Designing a minibinder for a GNAT acetyltransferase

The target is an acetyltransferase (GNAT) family protein from Bacteria candidate phyla.

Target sequence: MSGSGKPTLIRAKGKEHTGRIIALINDIWPEHYTPIIGEAQVKYMLETYQSEAQITKEIQDGVEYYILSVNGSDAGYLALDNKKEAMYLSKLYVVNRLRNKGYGKFMNEFAEKRAAELGLTRIFLNVHKNNKNSIKAYEKMGYMKVREVIKEIGGGFIMDDYIMEKFI

Starting binder sequence: MTLEEILEFFDRSYAVKKIRIIIEPGKKIVHAVLKNGSKLRFTFRKDGNRWVLERAELNGKPIPKERVKWVLERILR

Every structure here, and every gain, loss or lack of change in binding, is computed rather than measured.

1. What does D11W/R12Y/Y14I/V16E do to the binder? R12 forms a salt bridge with target E85, and Y14 hydrogen-bonds to target E165 while resting against F167. D11 and V16 only graze the target. Result: The variant is predicted to impair binding severely, and it cannot be placed reliably on the target. Losing both the salt bridge and the tyrosine hydroxyl is a plausible cause.

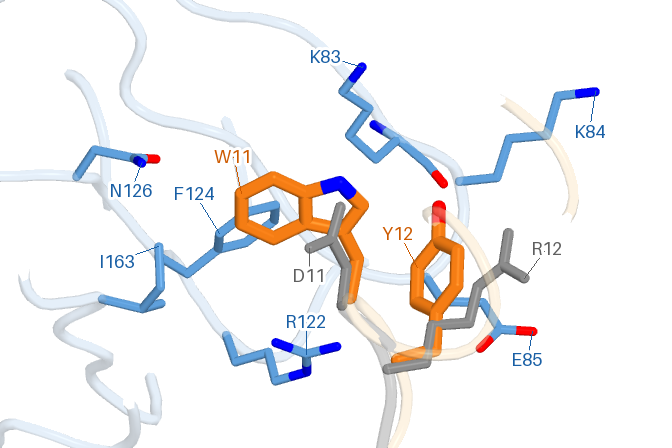
D11W/R12Y overlaid on the baseline pose near target E85, R122 and F124, with old side chains gray, new ones orange and target residues blue. In every panel, a dashed line is a polar contact in that particular model; the text goes by what most predictions agree on, which may be fewer bonds.

2. How does D11I/I21Y fare? D11, in the binder's first helix, brushes target R122, F124 and R147. I21, in its first strand, pairs backbones with target I150 and E152 and touches K151. Result: The pair is predicted to impair binding. The modelled complex is uncertain, so contacts offer no explanation.

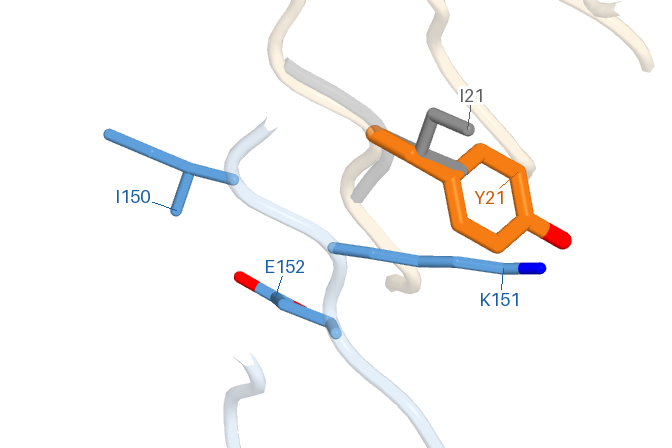
I21Y beside target I150, K151 and E152.

3. What happens with I19Y/R20G in the binder's strand? I19 makes backbone hydrogen bonds with target E148 and I150 and contacts V149, while R20 lies against target I150. Result: Predicted binding is greatly impaired, with no dependable pose. Flexible glycine may loosen the strand, and tyrosine may crowd the pairing.

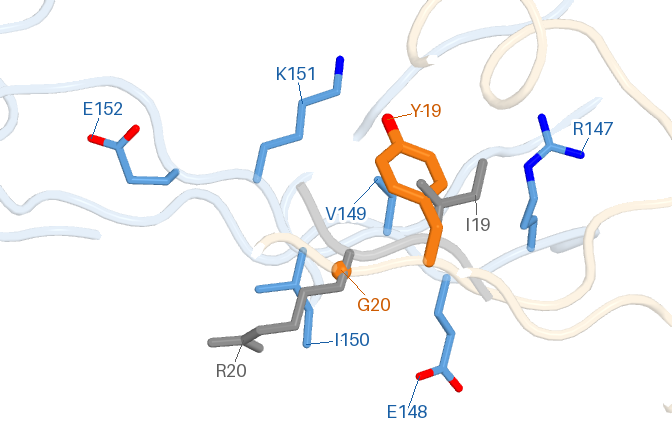
I19Y/R20G along target residues R147 to E152.

4. What about S13E/I22V? The binder's loop residue S13 has a backbone hydrogen bond with target R147, and I22 leans on target E152. Result: These mutations are predicted to impair binding. The new contacts are unclear, though the loop may accommodate a small serine more easily than a long, charged glutamate.

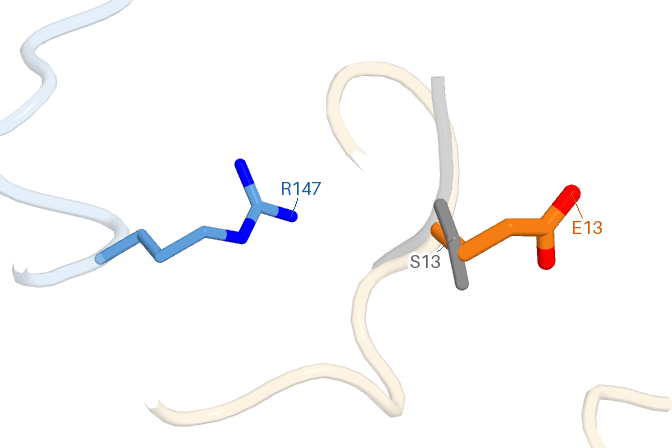
S13E next to target R147.

5. How does the binder respond to R12N/V16M/K18R/I23Y? R12 pairs with target E85, V16 skims target V146 and R147, K18 touches target I150, and I23 meets target E152 and I153. Result: A large impairment of binding is predicted, leaving the binder's placement unresolved. Asparagine cannot keep the salt bridge, and tyrosine may be too bulky at position 23, but neither effect is isolated.

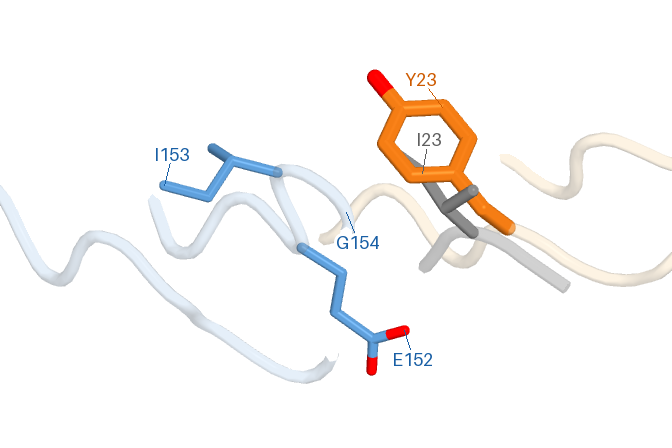
I23Y near target E152, I153 and G154.

6. What is the effect of K18L/R20K? Both of the binder's original side chains rest on target I150. Result: The variant is predicted to impair binding, and no trustworthy arrangement emerges. With acidic target E148 and E152 nearby, lysine's charge at 18 or arginine's reach at 20 may matter.

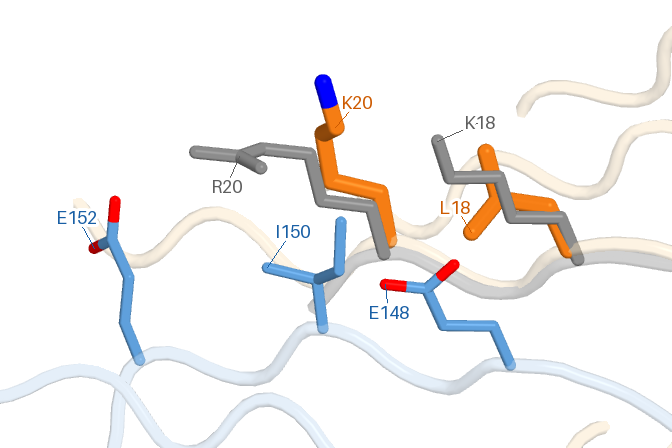
K18L/R20K with target E148, I150 and E152.

7. Where does V16Y/K17F/I22G/I23Y lead? In the binder, V16 sits at the interface's fringe and K17 pairs backbones with target E148. I22 and I23 both contact target E152, and I23 also reaches I153. Result: This set is predicted to impair binding sharply. The geometry is uncertain, but glycine could weaken the strand, and three added aromatic rings could be hard to fit.

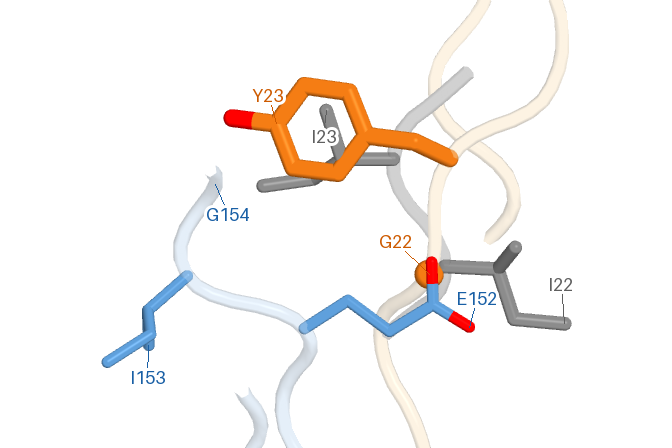
I22G/I23Y overlaid on the baseline pose beside target E152, I153 and G154.

8. What comes of E8A/D11I/I22L/I23L? The binder's E8 has no lasting target contact, D11 lightly touches target R122, F124 and R147, and the two isoleucines lie against target E152. Result: The combination is predicted to improve binding greatly and becomes the baseline. I11 now nestles against target F124 and has a backbone hydrogen bond with R122. The leucines preserve the earlier contacts, and binder V16 settles against target R147. A hydrophobic side chain probably suits F124's ring better than aspartate does. However, D11I also appears in variant 2, so it cannot take sole credit.

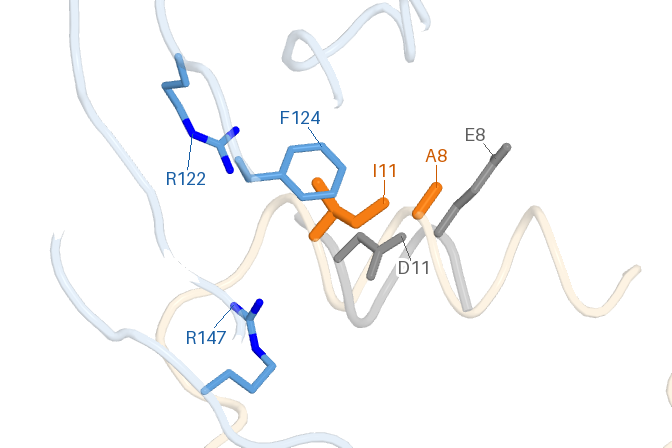
E8A/D11I with target R122, F124 and R147.

9. How does Y14H/V16D affect the new baseline? In the binder's loop, Y14 engages target E165 and F167, while V16 lies against target R147 and shares a backbone hydrogen bond with it. Result: Binding is predicted to be strongly impaired, and the binder finds no clear position. Histidine may fall short of tyrosine's reach, and aspartate may sacrifice useful nonpolar contact despite the arginine's opposite charge.

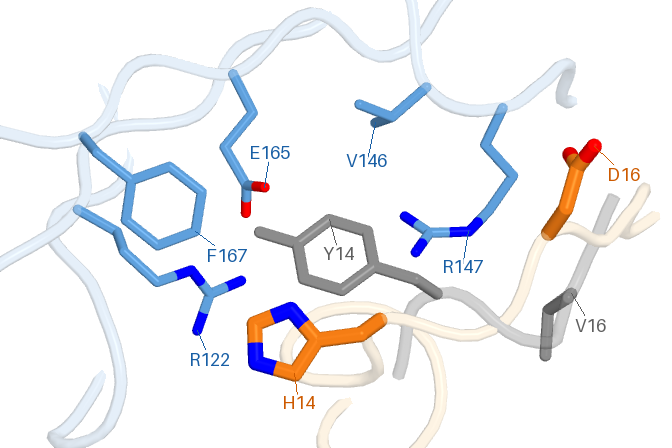
Y14H/V16D overlaid on the baseline pose near target R147, E165 and F167.

10. What does I21Y/T43I do? The binder's I21 touches target K151, whereas T43, in its third strand, makes no consistent target contact. Result: Predicted binding is essentially unchanged, so neither mutation is kept. Y21 retains the backbone pairing and additionally reaches target V149, but binder I19 loses its own contact there. The gain and loss may offset each other.

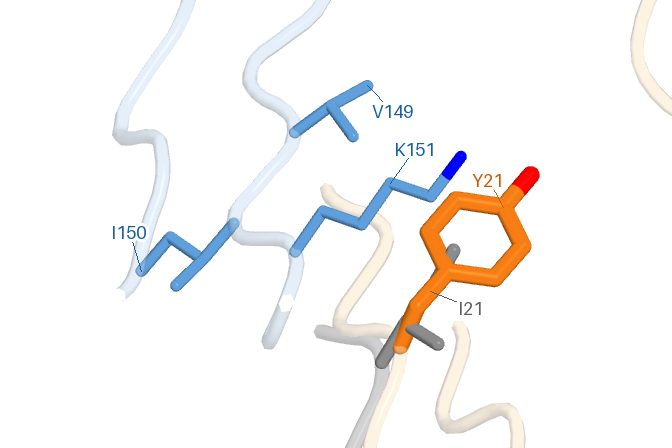
I21Y alongside target V149, I150 and K151.

11. How does I11F/V16N/I21F/L22R compare? The four original binder residues contact target F124, R147, K151 and E152, respectively. Result: The variant is predicted to impair binding heavily, with no reliable complex to inspect. Phenylalanine at 11 may be oversized, like the tryptophan in variant 1, although any of the four mutations could contribute.

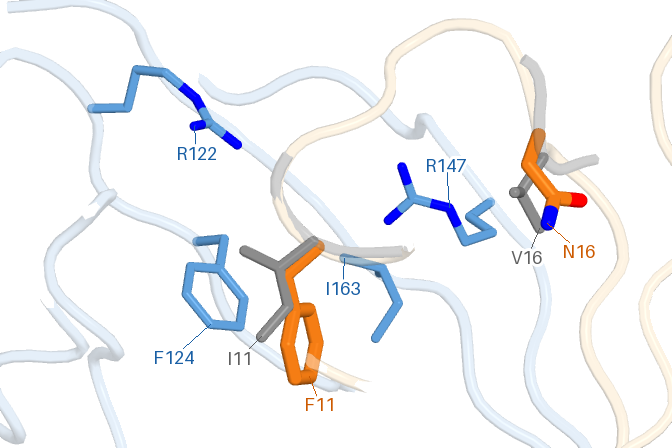
I11F/V16N overlaid on the baseline pose by target R122, F124 and R147.

12. What follows from K17Y/K18N/I19L/L22K? The binder's K17 and I19 pair with the target backbone, and I19 also touches target R147 and V149. K18 lies across target E148 and I150, and L22 meets target E152. Result: These changes are predicted to impair binding severely. Their contacts cannot be assigned, but asparagine and leucine favor strands less than the residues they replace, which may weaken the pairing.

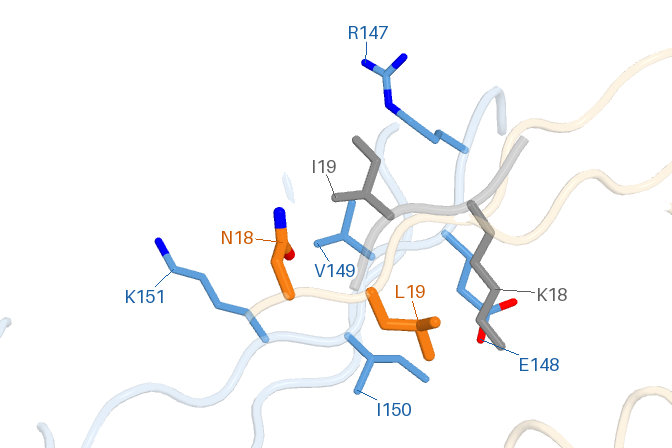
K18N/I19L along target residues R147 to K151.

13. What about I19F/R20P? The binder's I19 bonds to the backbone of target E148 and I150, and R20 rests beside target I150. Result: The prediction is for greatly impaired binding, with the pose left in doubt. Proline lacks a backbone NH and probably distorts the strand. As in variant 3, the aromatic at 19 cannot be judged separately.

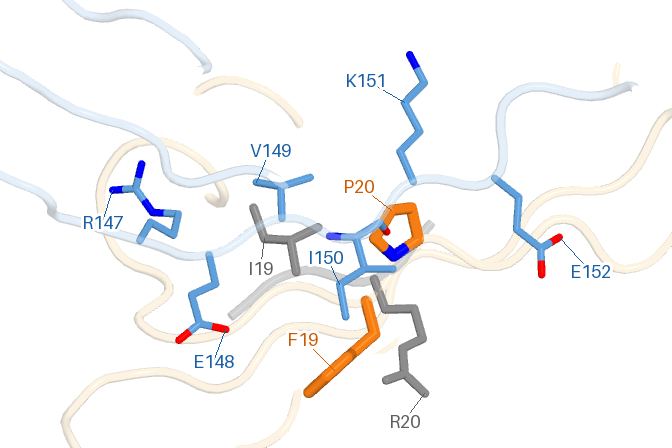
I19F/R20P overlaid on the baseline pose near target E148, V149 and I150.

14. How does I6L/I21Y fare? I6, in the binder's first helix, has no persistent target contact, while I21 pairs with target I150 and E152 and touches K151. Result: The pair is predicted to improve binding greatly, and both mutations join the baseline. Y21 keeps the backbone bonds and spans target V149 and K151, whose nonpolar carbons can suit a broad ring. Yet it makes the same contacts in variant 10, so they do not explain the difference. L6 still has no steady target contact and may act through the binder's own fold.

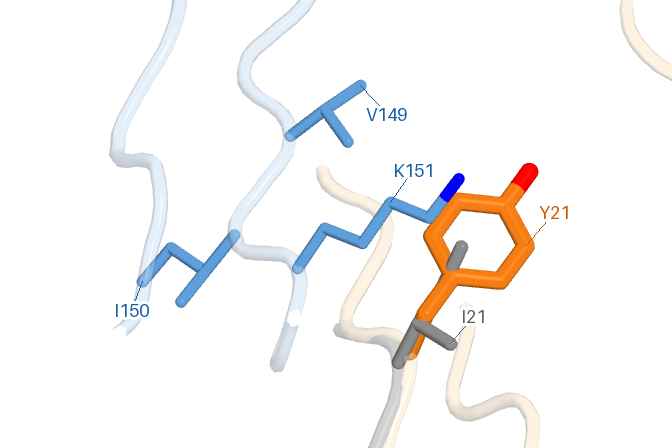
I21Y with target V149, I150 and K151.

15. What happens with F10Y/R12Y/Y14Q/L23Q? The binder's F10 has a backbone hydrogen bond with target R147, and R12 bridges to target E85. Y14 hydrogen-bonds to target R122 and E165, and L23 contacts target E152 and I153. Result: This variant is predicted to impair binding strongly, and its placement is unreliable. As in variant 1, removing the charge at 12 and the ring at 14 is a likely contributor.

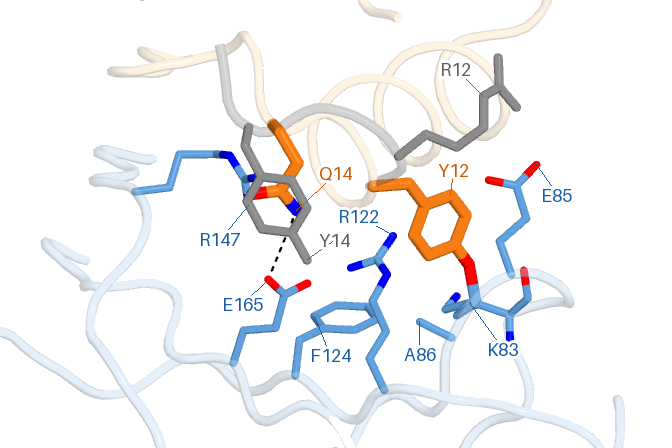
R12Y/Y14Q near target E85, R122 and E165.

The best design overall is variant 14, which carries I6L/E8A/D11I/I21Y/I22L/I23L and is predicted to bind far better than the starting binder.

Final binder sequence: MTLEELLAFFIRSYAVKKIRYLLEPGKKIVHAVLKNGSKLRFTFRKDGNRWVLERAELNGKPIPKERVKWVLERILR

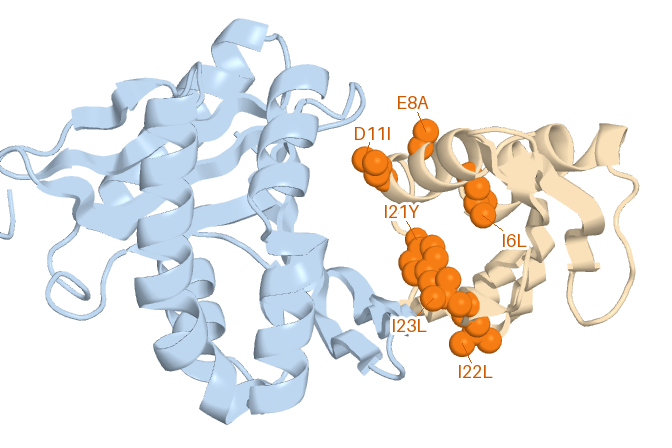
The final complex, with the target pale blue, the binder pale orange and side chains that differ from the start as orange spheres.

For this target, the predictions favor a binder strand at positions 17 to 23 running along target E148 to I153, held by backbone hydrogen bonds at 17, 19, 21 and 23. The preferred strand has long, basic K18 and R20 around target I150, branched I19 between them, Y21 over target V149 and K151, and leucines at 22 and 23.

In the binder's helix and loop, they favor aliphatic I11 against target F124, positive R12 opposite target E85, small S13 and V16 by target R147, and Y14 reaching target R122, E165 and F167. Context appears to matter: the predicted gain with Y21 comes alongside L6, and that with I11 alongside A8, L22 and L23.

The predictions disfavor variants that put glycine or proline in the strand, place aromatics at 11, 19 or 23, or replace R12 or Y14. Because these mutations always come with others, each is a caution rather than an isolated effect.